Mutating a Minibinder Against a Bacterial PC4 Domain Protein

The target is a bacterial transcriptional coactivator p15 (PC4) C-terminal domain-containing protein.

Target sequence: MQQKPNGSDSDFSFAIKRHIGVLSTTPRGWTKELNLVSYNGGRSKLDIRLWSEDHQKMGKGITLVREEADILYALLTNMRDKEVPMRGQR

Starting binder sequence: SPVRALLSTLENSEFISDVKLMRAIDYAIDVLFNGEEGNALPKMSEKEQEKLKEKLEKLQDKIGDEDKELTDKERDKIAKELVKLIRKAAEKQ

Folding the sequences together gives this model.
């Protein structure tokens, strides 16, 4: 008896591994969220995008692999630490 | 090849929700343009690759519009267009 191909390995899947937080809410009630996601059980990625209130719809977003997320953190930290000084600095 | 593996995954998938379809397009863009294996589409010119990416992003615009509600028929049409775009890219390789 031969087993026919079937199962979750052939279907596309994704998971929200961790809800990290809400960055803002739109006037229409959608939330801009930061989540940790994975595709097909793969490496976790950070994901930033709008979600409807019931999470049945979502907007386009940006997904960052771990290495990109680390770089973003460093860049944002450097930007804050190196903002143009007030008065007198050259 | 990464594009053939992607096509197989998408052809074997059911896209019964807007979220799953949006995520599938995200994944396709990631595999084709942000993957670790280097150039996933070596037989497509840079301009052809840019146009493919633009077409994928335009599909996302149809799904992720706060002002629009998709019917099941409209979702199925977008899913079929996604598969068609990836199949054409795979056949060029």
């Amino acid at each position: 008896m031969q087993q026919k191909p079937n199962g979750s390995d052939s279907d596309f899947s994704f998971a929200i591994k961790r809800h990290i937080g809400v960055l803002s809410t739109t006037p229409r009630g959608w939330t801009k969220e930061l989540n940790l996601v994975s595709y097909n059980g793969g490496r976790s990625k950070l994901d930033i995008r709008l979600w409807s209130e019931d999470h049945q719809k979502m907007g386009k977003g940006i997904t960052l692999v771990r290495e990109e997320a680390d770089i973003l953190y460093a860049l944002l930290t450097n930007m804050r630490d190196k903002e143009v000084p007030m008065r007198g600095q050259r | 090849s990464p594009v053939r593996a992607l096509l197989s995954t998408l052809e074997n998938s059911e896209f019964i929700s807007d979220v799953k379809l949006m995520r599938a397009i995200d994944y396709a863009i990631d595999v084709l343009f942000n993957g670790e294996e280097g150039n996933a589409l070596p037989k497509m010119s840079e301009k052809e690759q840019e146009k493919l990416k633009e077409k994928l992003e335009k599909l996302q615009d149809k799904i992720g519009d706060e002002d629009k509600e998709l019917t099941d028929k409209e979702r199925d049409k977008i899913a079929k267009e996604l598969v068609k775009l990836i199949r054409k890219a795979a056949e060029k390789q």

All structures and outcomes here are computed predictions, and none has been measured in an experiment.

The first mutant, R23Y in the binder's second helix, is expected to enhance affinity. Arg23 forms a salt bridge with target Asp47 but sits near the like charge of Arg49. Tyrosine hydrogen bonds to Asp47, keeps contact with target Phe14, Tyr39 and Met58, and trades Phe12 for Val37 and Trp51. A neutral ring probably suits this largely hydrophobic strand surface better. The mutant becomes the parent sequence, on which further mutations are made.

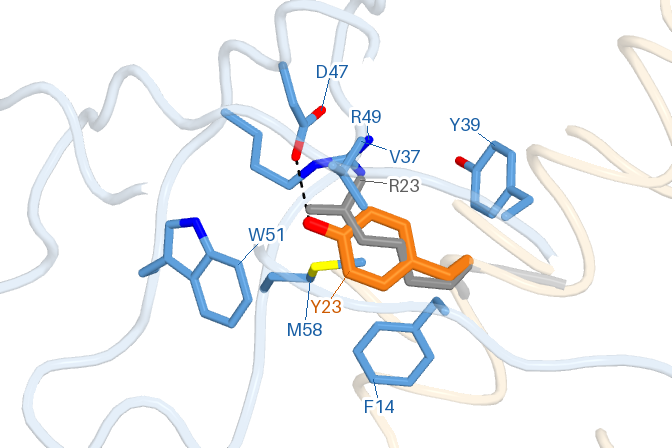
R23Y, with the old side chain in gray, the new one in orange, and target residues including Phe14, Asp47, Arg49 and Trp51 in blue. Here and below, any dashes link polar atoms that lie close in one sampled model; the text goes by what most predictions agree on, which may be fewer bonds.

With K20L, in the same helix, predicted affinity is lower. Lys20 lies against target Phe12 and Phe14, whereas leucine touches only Phe12, perhaps because a shorter, branched chain cannot span both rings. The parent sequence keeps lysine.

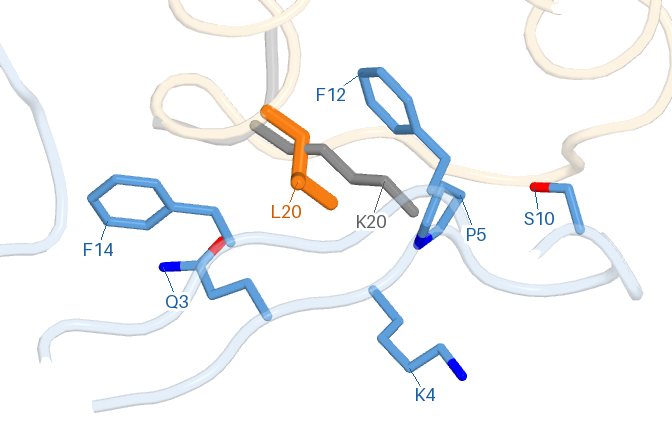
K20L near target Ser10, Phe12 and Phe14.

G64A, in the loop after the binder's third helix, is expected to help. Glycine only grazes target Trp30, Met58 and Gly59, while alanine settles against Gly59, a contact that binder Met22 gives up. The methyl group may fill a small gap or stiffen the loop. G64A joins the parent sequence.

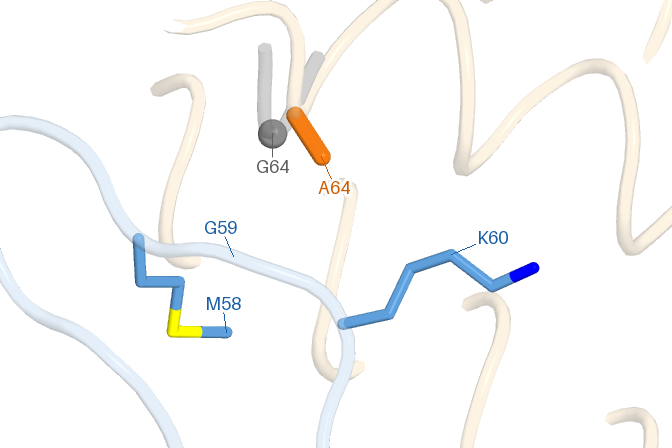
G64A beside target Met58, Gly59 and Lys60.

The reversion Y23R is expected to reduce affinity greatly. Arginine recovers the salt bridge to target Asp47, but loses Val37 and Trp51 and again approaches Arg49. The ion pair apparently cannot make up for the repulsion and lost packing, and Tyr23 stays.

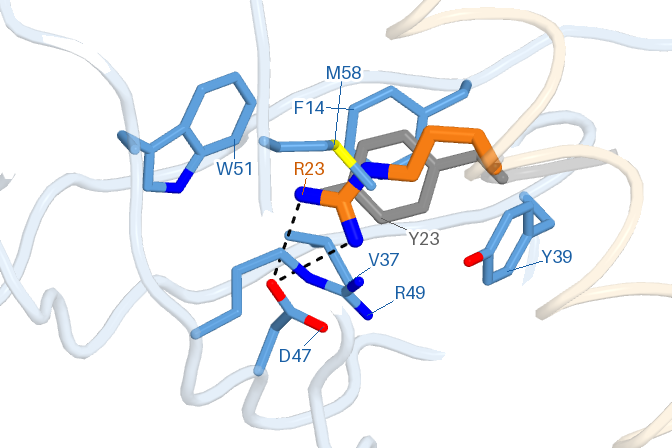
Y23R among target Val37, Asp47, Arg49 and Trp51.

I63A, at the end of the third helix, makes the design less likely to bind, by the model. The backbone of Ile63 hydrogen bonds to target Lys57, whereas alanine makes no lasting contact with the target. Since that bond comes from the backbone, the larger side chain may act indirectly by holding the helix end in place. Isoleucine is retained.

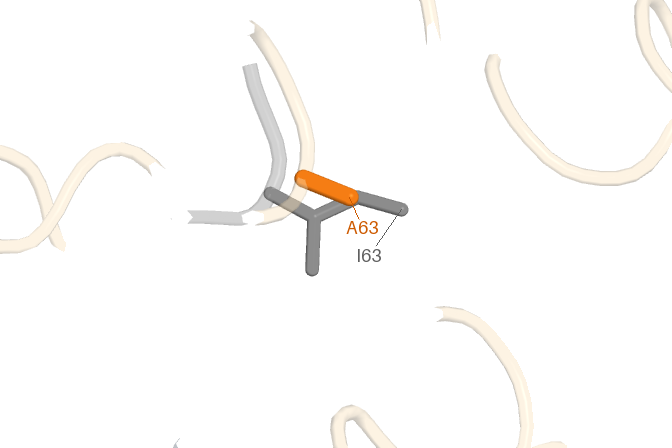
I63A, with no target residue near enough to be drawn.

Predicted affinity is far lower for K20F, which is set aside. Lysine rests on target Phe12 and Phe14, but the phenylalanine mutant cannot be placed reliably on the target. The ring may be too bulky, although there are no dependable new contacts to confirm this.

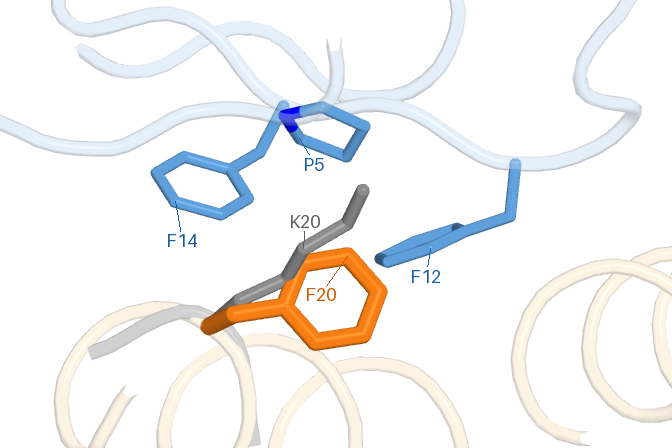
K20F with target Pro5, Phe12 and Phe14.

In the binder's first helix, T9F is expected to hurt considerably. Thr9 touches target Phe12 and hydrogen bonds to its backbone. Phenylalanine keeps the touch but loses the bond, and the bond from binder Ser8 to target Asp11 also disappears. A small polar residue seems to fit this target loop better, so threonine remains.

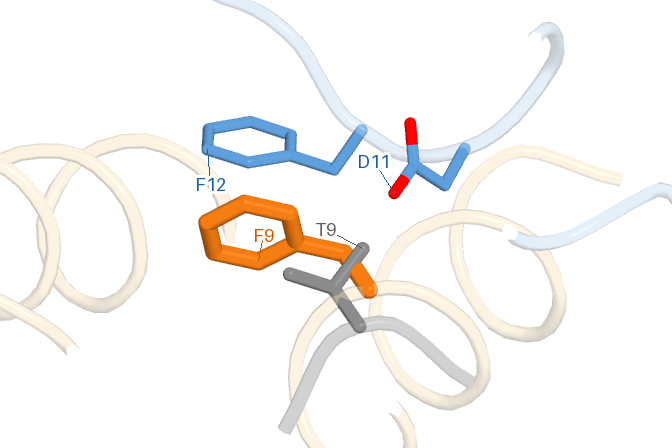
T9F next to target Asp11 and Phe12.

The second-helix mutant D18L is much less likely to bind, by the model. A salt bridge from Asp18 to target Lys57 gives way to a nonpolar contact, and binder Met22 loses touch with target Lys60. Packing against a lysine is probably a poor substitute for pairing with its charge. The mutation is dropped.

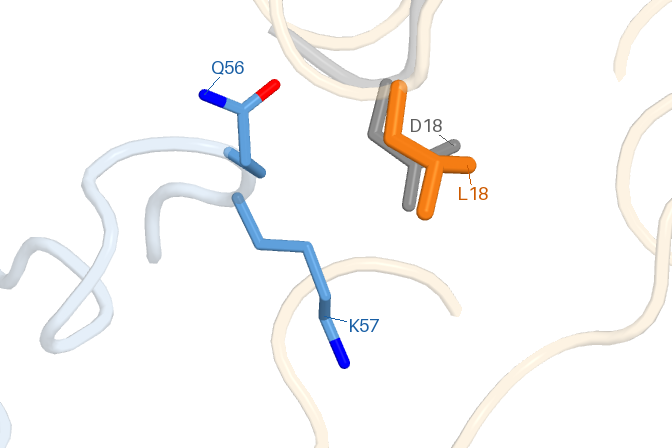
D18L alongside target Gln56 and Lys57.

Farther along that helix, D30Q sharply lowers predicted affinity. The salt bridge from Asp30 to target Lys45 becomes a hydrogen bond, and binder Tyr23 loses its hydrogen bond to target Asp47. This suggests that polarity without charge is insufficient here, though glutamine's extra length may also matter. Aspartate stays.

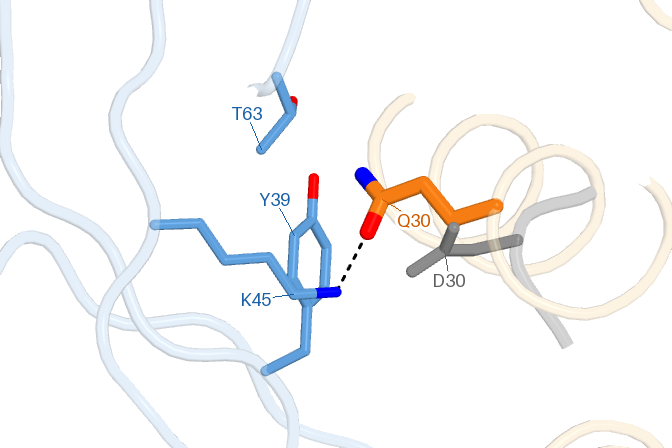
D30Q with target Tyr39, Lys45 and Thr63.

K20I is expected to reduce affinity by a wide margin and is not kept. In place of lysine's contacts with target Phe12 and Phe14, the model finds no trustworthy arrangement of the complex. Branching close to the backbone may fit poorly here, but that is conjecture.

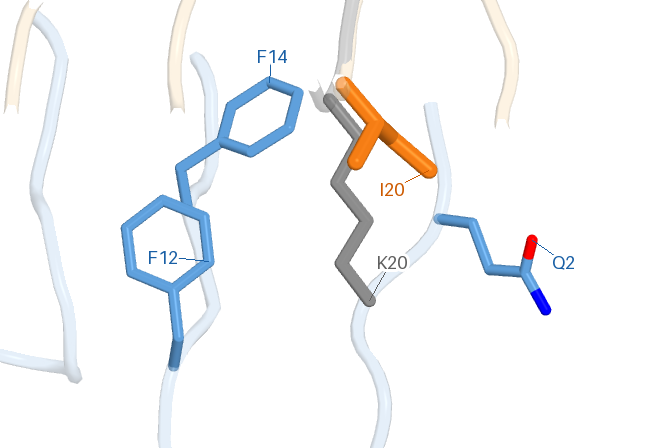
K20I near target Gln2, Phe12 and Phe14.

Predicted affinity is higher with E66K, a charge reversal in the loop after the third helix. Glu66 lies against target Trp30, while lysine only brushes Arg28, Trp30 and Lys57, so local contacts do not explain the gain. Elsewhere, binder Ser13 gains hydrogen bonds to target Asp11 and the Phe12 backbone, and binder Lys20 gains a salt bridge to Asp11. These replace interactions made by binder Leu6, Ser8 and Thr9, and the rearrangement may be the source of the benefit. E66K enters the parent sequence.

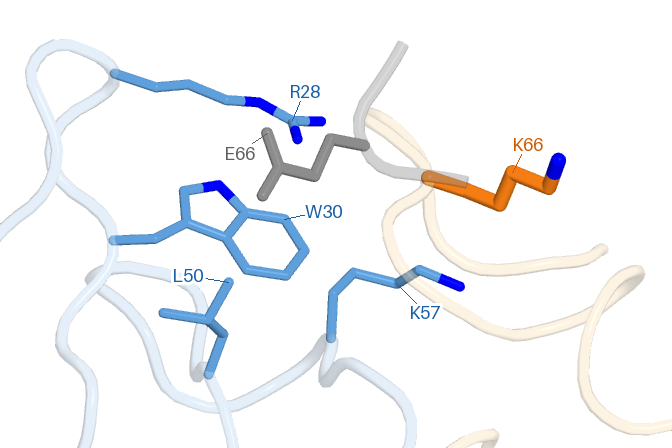
E66K with target Arg28, Trp30, Leu50 and Lys57.

The nearby loop mutation E69H is expected to hurt. Histidine presses against target Gln56 and Lys57, which glutamate hardly reaches, and the backbone of binder Lys68 gains a hydrogen bond to Lys57. However, the backbone hydrogen bond between binder Asp65 and target Met58 is lost, possibly outweighing these additions. Glu69 is retained.

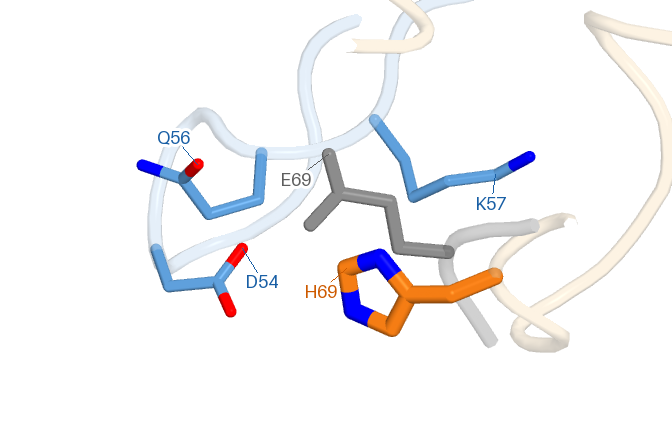
E69H beside target Asp54, Gln56 and Lys57.

D61E, in the third helix, leaves the design less likely to bind, by the model. Asp61 forms a salt bridge with target Lys60, but glutamate finds no stable partner. The charge is unchanged, so the extra methylene presumably misplaces the carboxylate. The parent sequence keeps aspartate.

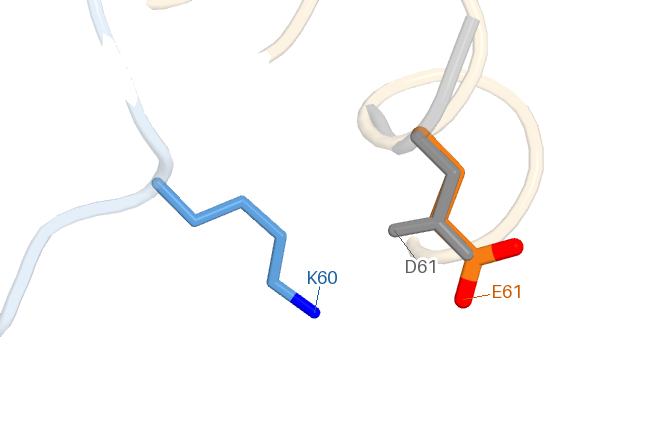
D61E and target Lys60.

Y23M is expected to reduce affinity. Methionine still touches target Phe12, Phe14 and Trp51 and adds Arg49, but it loses Tyr39, Met58 and the hydrogen bond to Asp47. Hydrophobic character alone seems insufficient, and the mutant is discarded.

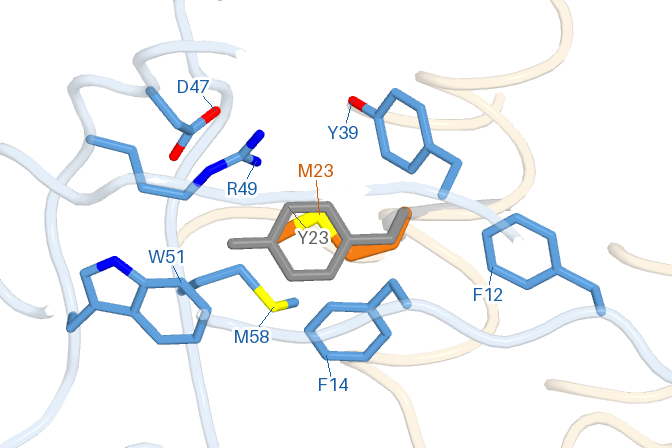
Y23M among target Phe12, Phe14, Tyr39, Asp47, Arg49, Trp51 and Met58.

With E14S, in the loop between the binder's first two helices, predicted affinity is essentially unchanged. Glu14 hydrogen bonds to target Asp11 through its backbone, while serine makes only glancing contact. Neither that bond nor the glutamate side chain appears critical. The parent sequence stays as it is.

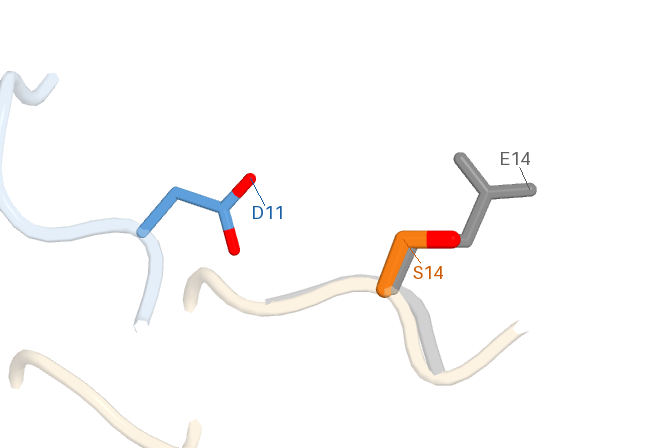
E14S next to target Asp11.

Y23H lowers predicted affinity. Histidine preserves contact with target Phe12, Phe14, Tyr39 and Met58 but loses Trp51 and the hydrogen bond to Asp47. The smaller ring probably lacks the reach of tyrosine, which is kept.

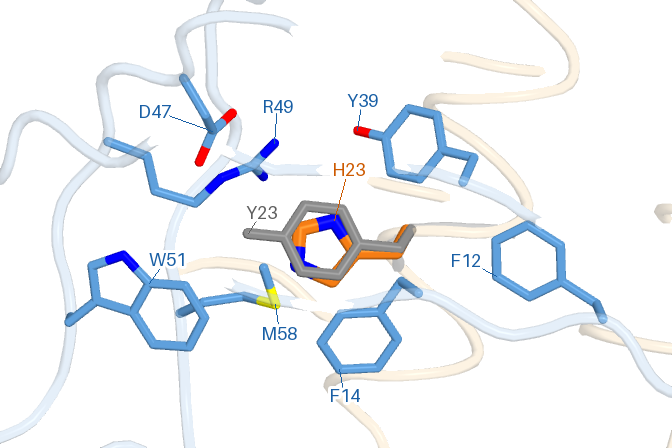
Y23H with target Phe14, Tyr39, Asp47 and Trp51.

Q60I, in the third helix, is expected to hurt substantially. Gln60 lies along target Lys60, whereas isoleucine makes no persistent contact, and the backbone bond between binder Asp65 and target Met58 is lost. New contacts elsewhere, including binder Phe15 with target Phe12, apparently do not compensate. The branched side chain may shift the helix and the loop beyond it. Glutamine remains.

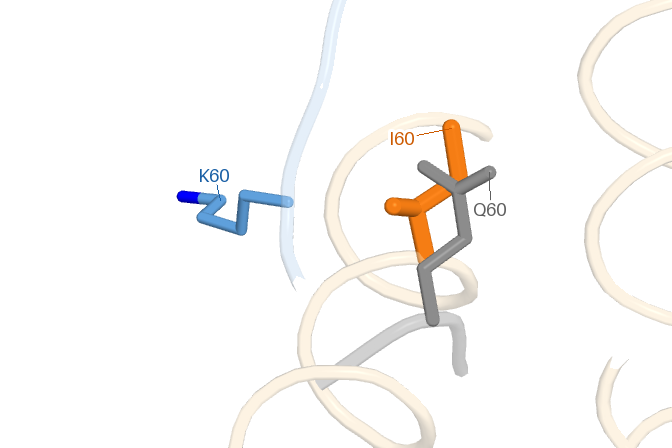
Q60I and target Lys60.

The best design overall is R23Y+G64A+E66K. Its predicted affinity is far higher than that of the starting binder, and its interface is modelled with confidence.

Final binder sequence: SPVRALLSTLENSEFISDVKLMYAIDYAIDVLFNGEEGNALPKMSEKEQEKLKEKLEKLQDKIADKDKELTDKERDKIAKELVKLIRKAAEKQ

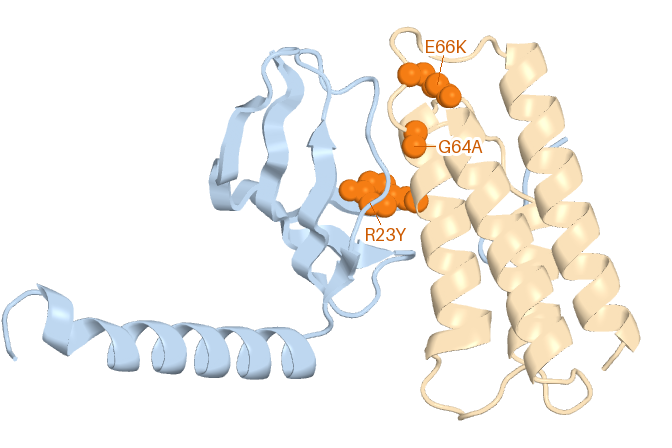
The whole final complex, with the target in pale blue, the binder in pale orange, and the side chains of R23Y+G64A+E66K as orange spheres.

Against this target, the predictions favor a binder whose second helix covers the hydrophobic surface of target Phe12, Phe14, Tyr39, Trp51 and Met58. Binder Tyr23 is central, offering both a broad ring and a hydrogen bond to target Asp47, and it is preferred to arginine, methionine and histidine. Binder Val19, Met22, Ala24 and Tyr27 complete the patch, although they are untested by mutation. At binder position 20, the long, flexible lysine is favored over leucine and especially over isoleucine and phenylalanine.

Around this patch, the predictions favor aspartates at binder positions 18, 30 and 61, which can pair with target Lys57, Lys45 and Lys60, respectively, though the Asp18 pair is absent from the final model. The untested binder Asp26 and Asp67 likewise pair with target Arg49 and Arg28. The model also prefers a binder with polar Thr9 and Gln60, hydrophobic Ile63, small Ala64 and positive Lys66, and with its Asp65 backbone bonded to target Met58. The changes to avoid are neutralizing or lengthening the paired aspartates, replacing polar edge residues with hydrophobic ones, and adding loop contacts at the cost of that backbone bond.